Editing a minibinder against FlgN

A leucine on one helix of FlgN, a flagellar protein from Clostridia, lies at the heart of this site, where two helices of a 75-residue minibinder close around it. Every structure here is computed, and every binding outcome is inferred from those structures rather than measured.

Target sequence: METADNVYFAELIDELNNELSIYKELLSIAGKKTDILIKGNVKVLSEITGIEQDLVLKLGRIEARRFDIVKQIASFYKKDVSDVNASFFESILPPEELARFTRVFHELKNVLAELEHKNNTNEKLIKRALDYIKFSLEVITEAGKETSVYDARGKNSGEGALRLIDKKA

Starting binder: MKKKSKIELIFEIAEVGLESGGLDIEEIELLIVFLLNADFIKSKSEKAIKKYKKQKKEIIKALEKRLKEYKEEEN

Structure prediction before any mutation:
């Protein structure tokens, strides 16, 4: 009973360390993604986002294993899974195990907070890029309307405000 | 929620841009990248996910076709 209990906690800490490692890689990628989005390098963005997707898949497997371990702990102590939280571990773990858990858990919370911030920044940059494309389409559409109102280049006198330069024409 | 999601905005821009012909090569490439990598969003109904996947496939195919056309004209 207590030996099996110690195995579950050791496995949980190992999976938390595995998660932490993946989240640190995702955080590094999120930081690089910010710079790439600012520069507009689509090829590099495609490559780095592919790596990001592979890490998310790996993370999904690790999270599934962690959930299974948490369920085993909850079952052993006859608790609901929702009750297997930081308070619970503080009440059960001996000092050495608690220190290891607390350190990993703190690092994980910090990395997750940073990752969320970076992801929010990147989402805002993506929306800004999309808004710019949308505005550019509106300008081109208005230029197209002006072209259809005025004759093609050979017959149009060019009256009115300067026509916007259409790099796609 | 009243504001458009990132995905809804991408679909709108792609449809308007393909219809008007107003997207350049880099904009088309960027939209394709955003569409291919937008699947990190996970909390949607099964019906919405199926509709999203179908619409995404259609738009990517249309964007890729236009991209091929522009690159052939460039050469």
């Amino acid at each position: 009973m207590e030996t099996a209990d110690n195995v579950y906690f050791a496995e949980l800490i190992d999976e938390l360390n595995n998660e932490l490692s993946i989240y640190k890689e995702l955080l590094s990628i999120a930081g690089k993604k910010t710079d790439i989005l600012i520069k507009g390098n689509v090829k590099v963005l495609s490559e780095i986002t592919g790596i990001e997707q592979d890490l998310v898949l790996k993370l999904g497997r690790i999270e599934a294993r962690r959930f299974d371990i948490v369920k085993q702990i909850a079952s052993f102590y006859k608790k609901d899974v929702s009750d297997v939280n930081a308070s619970f571990f503080e009440s059960i773990l001996p000092p050495e195990e608690l220190a290891r858990f607390t350190r990993v858990f703190h690092e994980l919370k910090n990395v997750l907070a940073e990752l969320e911030h970076k992801n929010n920044t990147n989402e805002k940059l993506i929306k800004r890029a999309l808004d710019y494309i949308k505005f550019s389409l509106e300008v081109i559409t208005e230029a197209g309307k002006e072209t259809s109102v005025y004759d093609a280049r050979g017959k149009n006198s060019g009256e009115g405000a300067l026509r916007l330069i259409d790099k796609k024409a | 929620m009243k504001k458009k999601s990132k995905i809804e905005l991408i679909f709108e821009i792609a449809e308007v841009g393909l219809e008007s012909g107003g997207l350049d090569i880099e904009e088309i490439e960027l939209l394709i990248v955003f569409l291919l990598n937008a699947d990190f969003i996970k909390s949607k109904s099964e019906k919405a996910i199926k509709k999203y996947k179908k619409q995404k496939k259609e738009i990517i195919k249309a964007l890729e076709k236009r991209l091929k056309e522009y690159k052939e004209e460039e050469n």

That leucine is target Leu130, initially covered by binder Leu9, Ile10 and Ile13 from helix 1 and Phe34 from helix 2. All edits are to the binder. Each mutant is made from and compared with the parent, the best design so far.

Problem: What do Val16Pro in helix 1 and Leu23Phe in the following loop do?

Solution: Predicted affinity falls sharply, and the parent stays. Leu23 rests on target Leu137, which Val16 grazes, but the mutant cannot be placed reliably. Proline may disrupt the helix, though the bulkier loop residue could also contribute.

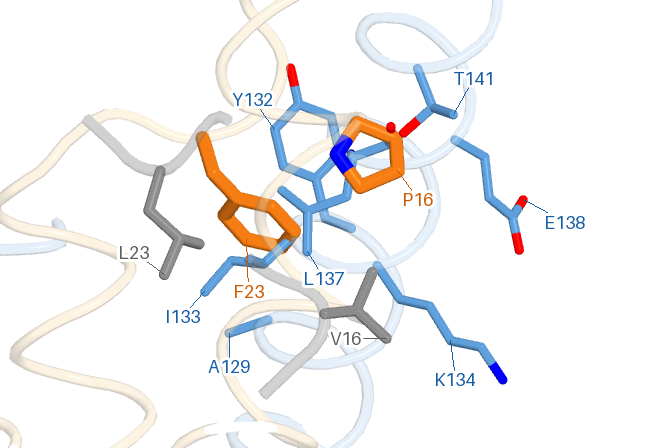
Val16Pro and Leu23Phe are laid onto the parent's pose near target Leu137, with old side chains gray, new ones orange and target residues blue. Here and below, any dashes link polar atoms that lie close in one sampled model; the description keeps to bonds found in a majority of the models.

Problem: How do Lys6Asn in helix 1 and Asn37Ala in helix 2 fare?

Solution: Predicted affinity rises, and this mutant becomes the parent. Lys6 forms a salt bridge with target Glu123 and touches Ile126; the shorter Asn6 instead hydrogen-bonds to the Glu123 backbone and lies against target Lys127 and Leu130. Ala37 loosens the contact with target Thr49, and the pose shifts. The new fit at position 6 may outweigh losses elsewhere, but neither edit is tested alone.

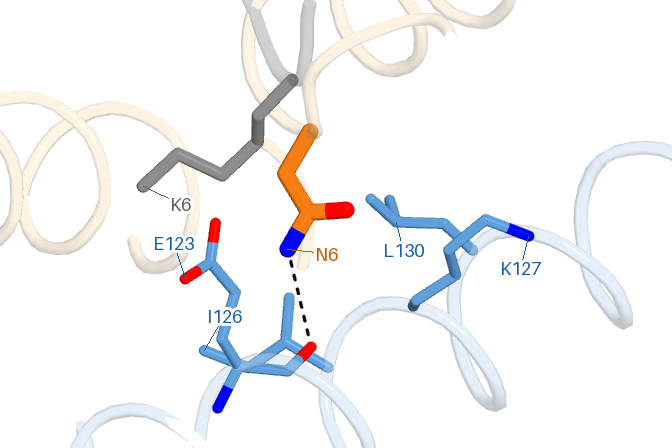
Lys6Asn is shown beside target Glu123, Ile126, Lys127 and Leu130.

Problem: What follows from Glu19Gly in helix 1 and Leu36Ala in helix 2?

Solution: Predicted affinity falls, so neither is kept. Position 19 has no lasting target contact either way, and position 36 still only brushes target Thr49 and Gln53. The pose shifts, but these contacts do not explain the loss; glycine may destabilize the helix.

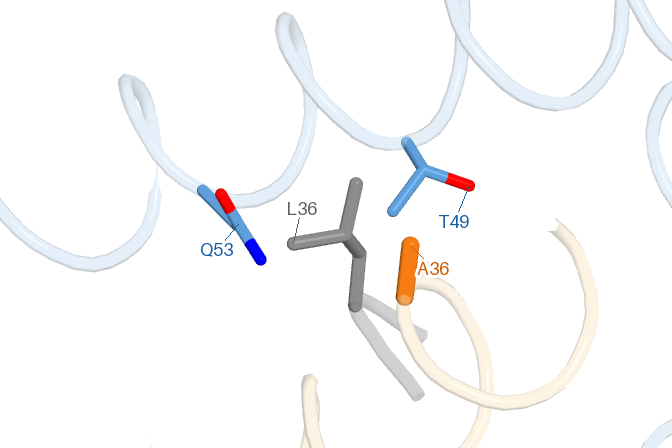
Leu36Ala appears with target Thr49 and Gln53.

Problem: What about Leu23Asp in the loop, with Glu26Leu, Leu30Phe and Ala37Asp in helix 2?

Solution: Predicted affinity falls steeply, and the parent stands. Its Leu23 covers target Leu137 and its Leu30 meets target Val42, whereas the mutant has no dependable pose. A charged aspartate probably suits Leu137 poorly, though any of the edits could be responsible.

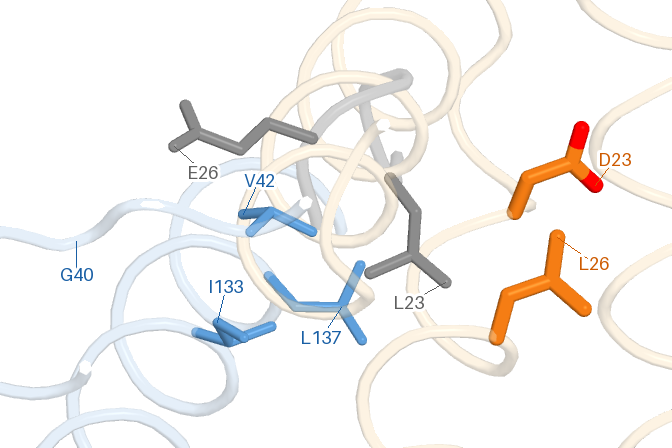
Leu23Asp and Glu26Leu are overlaid on the parent's pose near target Val42, Ile133 and Leu137.

Problem: How does the binder respond to Glu12Trp in helix 1, Glu27Met and Leu31Phe in helix 2, and Phe40Ile in the loop beyond?

Solution: A large fall in predicted affinity rules out the set. In the parent, Glu12 pairs with target Lys134, Glu27 meets target Ile133, and Phe40 lies on target Glu52, Gln53 and Val56. The new contacts are uncertain, but tryptophan cannot supply the salt bridge.

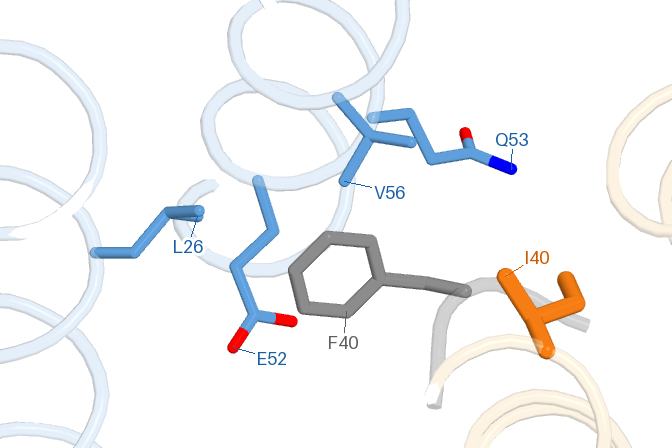
Phe40Ile is superimposed on the parent's pose beside target Glu52, Gln53 and Val56.

Problem: What happens with Leu9Phe and Ser20Arg in helix 1, plus Glu27Met and Phe40Met?

Solution: Predicted affinity falls far, leaving the parent in place. Phe9 reaches beyond target Leu130 to Lys127 and Lys134, Arg20 skims target Thr141, and Met27 stays on target Ile133. In the shifted pose, however, Asn6 loses its bond to the target backbone and Met40 only grazes target Val56. These losses may outweigh the added packing.

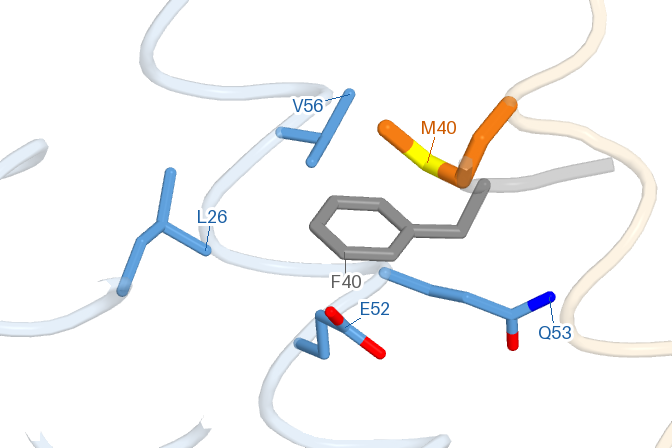
Phe40Met is drawn with target Glu52, Gln53 and Val56.

Problem: What comes of Phe34Lys and Ala37Ser, both in helix 2?

Solution: Predicted affinity falls heavily, and both are dropped. Phe34 sits among target Leu37, Leu45, Ile126, Ala129 and Leu130, while Ala37 makes only light contact. No convincing pose emerges for the mutant, plausibly because burying lysine's charge in that nonpolar patch is costly.

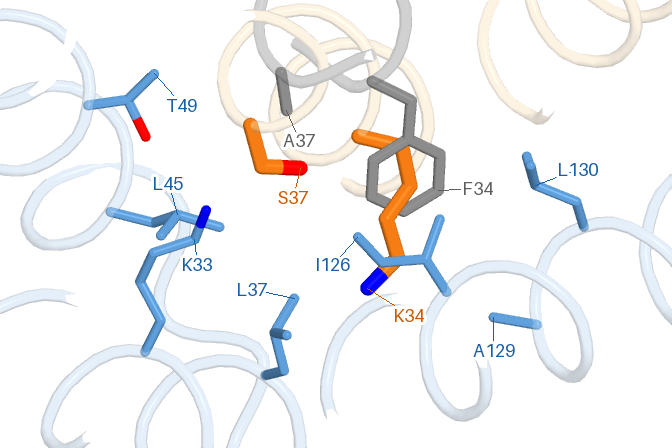
Phe34Lys and Ala37Ser are shown among target Leu37, Leu45, Thr49, Ile126 and Leu130.

Problem: What do Asp24Thr in the loop and Leu30Phe, Phe34Leu and Leu36Arg in helix 2 do together?

Solution: Predicted affinity rises, and all four pass into the new parent. Where Leu30 meets only target Val42, Phe30 spans target Val42, Leu45, Ala129 and Ile133. The smaller Leu34 retains target Ile126 and Leu130. As the pose shifts, the backbone of Arg36 hydrogen-bonds to target Gln53 and Ala37 settles on target Thr49; Thr24 stays off the interface. Phe30 also appears in an earlier, discarded mutant that keeps Phe34, so its ring may need the room Leu34 leaves, though other edits differ too.

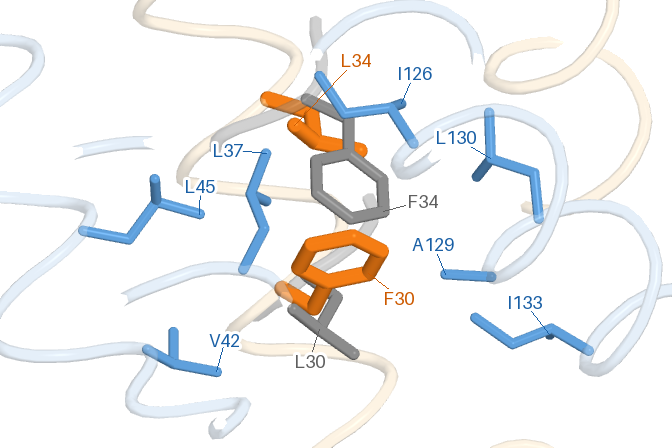
Leu30Phe and Phe34Leu appear with target Val42, Leu45, Ile126, Ala129, Leu130 and Ile133.

Problem: How about Gly17Ser in helix 1, Val33Lys in helix 2, and Tyr70Lys and Glu74Asp in helix 3?

Solution: Predicted affinity falls sharply, and none is retained. Val33 nestles against target Leu45 and Ser46, while the other positions make little or no contact. The mutant's placement is uncertain, but a long, charged lysine seems a poor substitute for that compact valine.

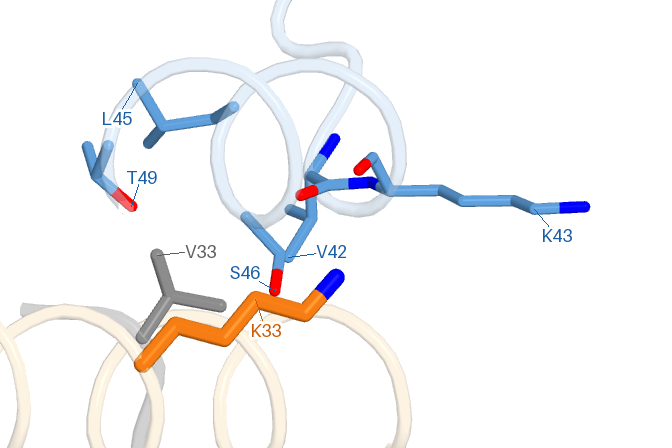
Val33Lys is laid onto the parent's pose near target Leu45, Ser46 and Thr49.

Problem: What is the effect of Asn6Glu, Ile10Leu and Glu12Gln in helix 1, with Phe30Trp?

Solution: There is a steep fall in predicted affinity, and the parent remains. The edits alter residues that hydrogen-bond to target Glu123, cover Leu130, pair with Lys134 and fill the space by Ala129. Without a trustworthy pose, repulsion from Glu123 and crowding by tryptophan are only possibilities.

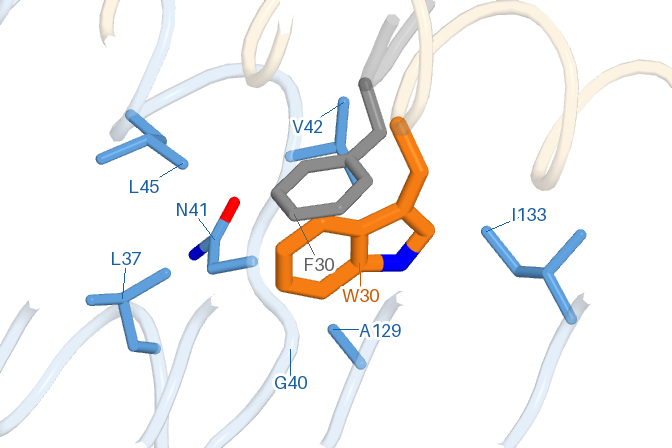
Phe30Trp is shown with target Val42, Leu45, Ala129 and Ile133.

Problem: Where do Phe30Ile, Leu34Glu and Arg36Lys in helix 2, with Phe40Ile, lead?

Solution: Predicted affinity falls a long way, so the set is discarded. Ile30 keeps only target Val42, Glu34 loses target Leu130, and Lys36 lacks the bond to target Gln53. Ile40 gains target Glu52, Gln53 and Val56 in the shifted pose, but packing at the edge apparently cannot replace packing at the centre.

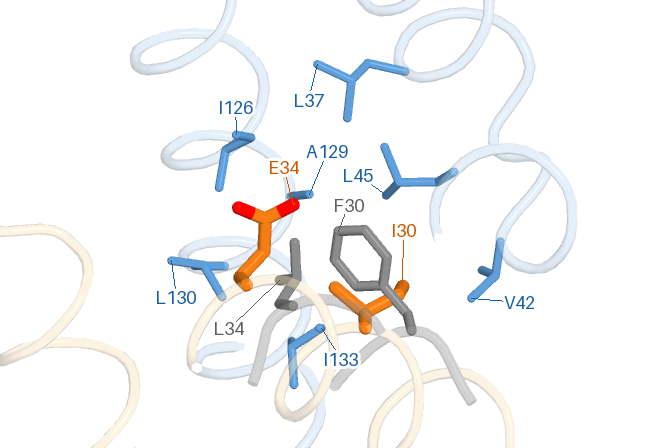
Phe30Ile and Leu34Glu are drawn among target Val42, Leu45, Ile126 and Leu130.

Problem: What do Gly22Glu in the loop and Glu74His in helix 3 change?

Solution: Predicted affinity falls, and the parent is kept. Gly22 skims target Leu137 and Ile140, Glu22 leans on Ile140, and position 74 makes no lasting contact. The contacts offer no clear explanation; perhaps the loop needs glycine's flexibility.

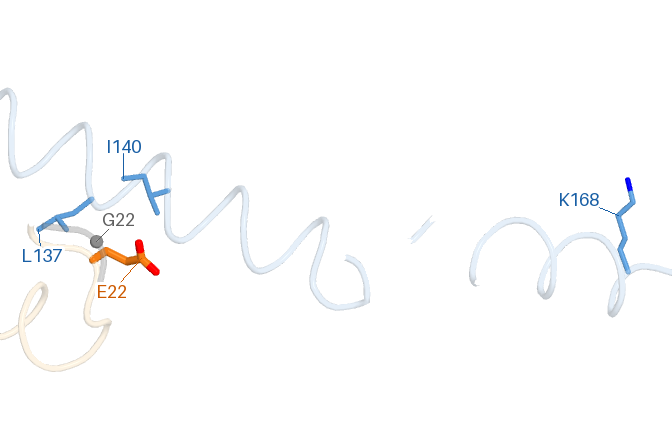
Gly22Glu appears beside target Leu137, Ile140 and Lys168.

Problem: How do Val16Lys and Gly17Ala in helix 1 fare with Phe30Ile and the loop edit Asp39Asn?

Solution: Predicted affinity falls greatly, and nothing carries forward. Lys16 and Asn39 make closer contact with target Leu137 and Gln53 respectively, and Ala17 changes little. The binder shifts, with Ile30 keeping target Ile133 but trading Val42, Leu45 and Ala129 for Gly158 and Leu162. Losing the ring's bridge between target helices is a likely cost.

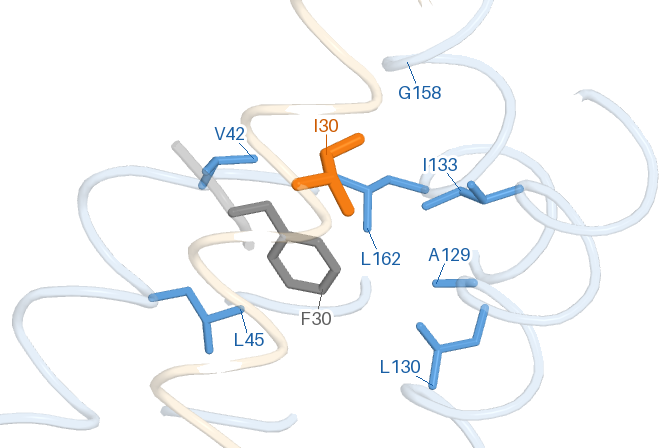
Phe30Ile is shown with target Val42, Leu45, Ile133, Gly158 and Leu162.

Problem: What about Ile13Ala in helix 1, Gly21Ile in the loop, and Glu27Gln and Phe30Ile in helix 2?

Solution: The parent stays, as predicted affinity falls sharply. Its Ile13, Glu27 and Phe30 all converge on target Ile133. The mutant finds no reliable placement, possibly because smaller side chains at 13 and 30 leave that nonpolar surface poorly covered.

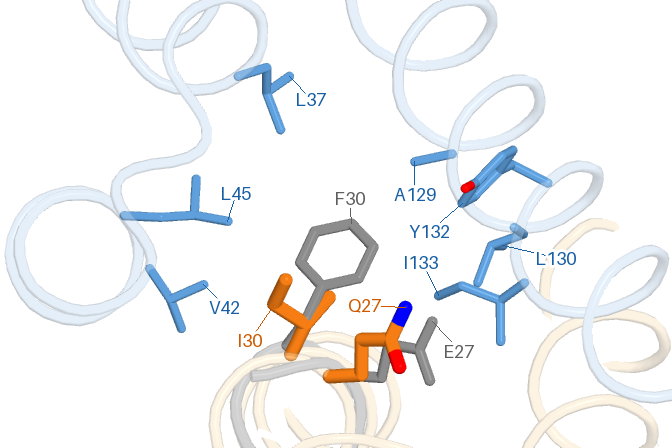
Phe30Ile and Glu27Gln are overlaid on the parent's pose near target Val42, Ala129 and Ile133.

Problem: What results from Val33Ala in helix 2 and Asp39Asn in the next loop?

Solution: Predicted affinity falls, and both are set aside. Ala33 still meets target Leu45 and Ser46 in a shifted pose, while Asn39 loses a faint contact with target Gln53. Alanine may fill the space less fully than valine, though the contacts do not settle this.

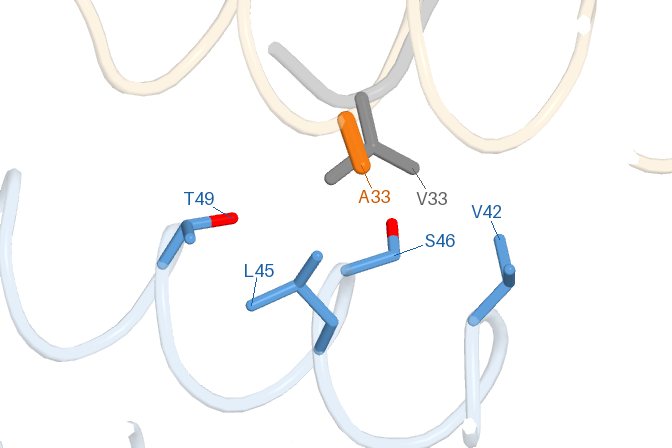
Val33Ala is drawn beside target Val42, Leu45, Ser46 and Thr49.

Problem: How does the binder take Asn6Leu in helix 1 and Glu29Ile in helix 2?

Solution: Predicted affinity falls steeply, so neither survives. In this parent Asn6 hydrogen-bonds to both the backbone and side chain of target Glu123, while Glu29 merely brushes target Val42. The mutant's pose is unresolved, but leucine's side chain cannot form those bonds, which may explain the loss.

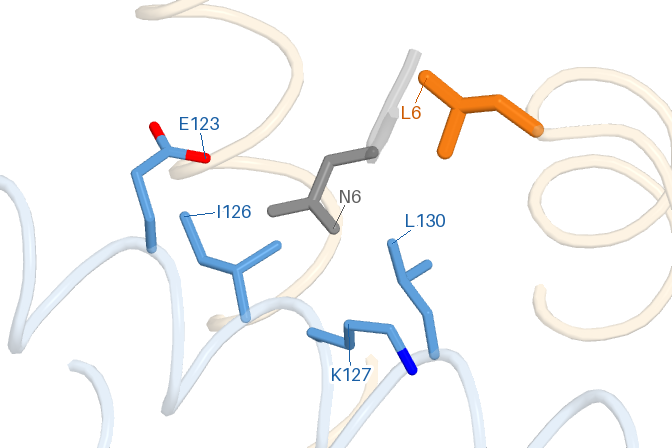
Asn6Leu is superimposed on the parent's pose near target Glu123, Lys127 and Leu130.

Problem: What happens when Ile13Ala accompanies Ala37Asn, a return to the starting residue?

Solution: Predicted affinity falls heavily, and the parent holds. Ile13 presses against target Leu130, Ile133 and Lys134, which Ala13 scarcely reaches. Position 37 meets target Thr49 either way, so lost bulk at 13 seems the likelier cause.

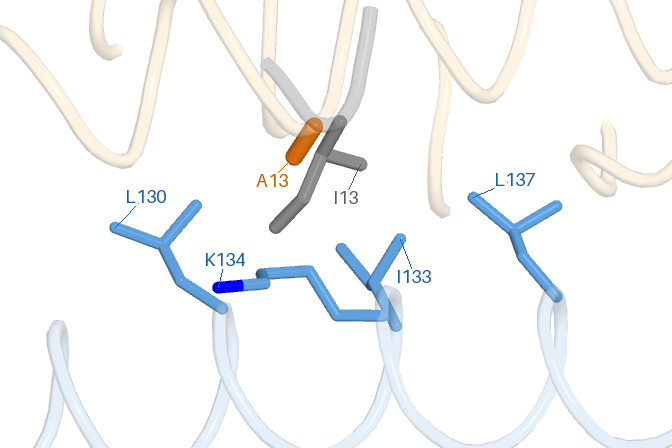
Ile13Ala appears with target Leu130, Ile133, Lys134 and Leu137.

The best design overall carries Lys6Asn, Asp24Thr, Leu30Phe, Phe34Leu, Leu36Arg and Asn37Ala. Its predicted affinity is far above that of the start, and its interface is modelled with confidence.

Final binder: MKKKSNIELIFEIAEVGLESGGLTIEEIEFLIVLLRAADFIKSKSEKAIKKYKKQKKEIIKALEKRLKEYKEEEN

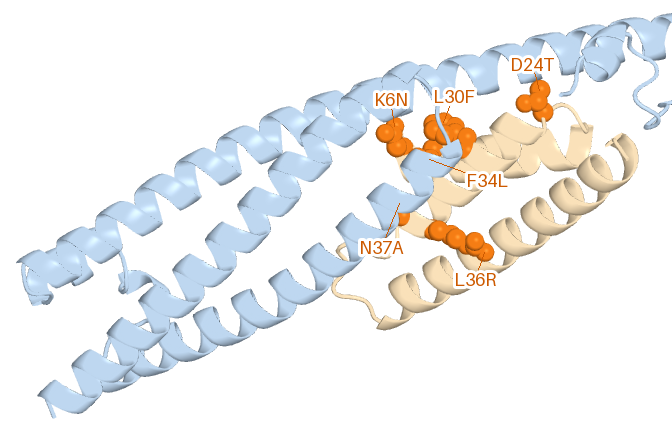
The final complex shows the target in pale blue and the binder in pale orange, with side chains that differ from the start as orange spheres.

What does this target want from a binder? The predictions favor nonpolar cover for target Leu130 and its neighbours, supplied by binder Leu9, Ile10, a full-sized Ile13, and Phe30 paired with the smaller Leu34. Val33 on target Leu45 and Leu23 on target Leu137 extend that surface. Around it they favor polar links: Asn6 to target Glu123, Glu12 to target Lys134, and the backbone at position 36 to target Gln53, with a small alanine next door.

The predictions disfavor charges at binder positions 23, 33 and 34, smaller side chains at 13, 30 and 33, replacement of Asn6, and new proline or glycine in helix 1. Because every mutant combines edits, each preference remains an inference.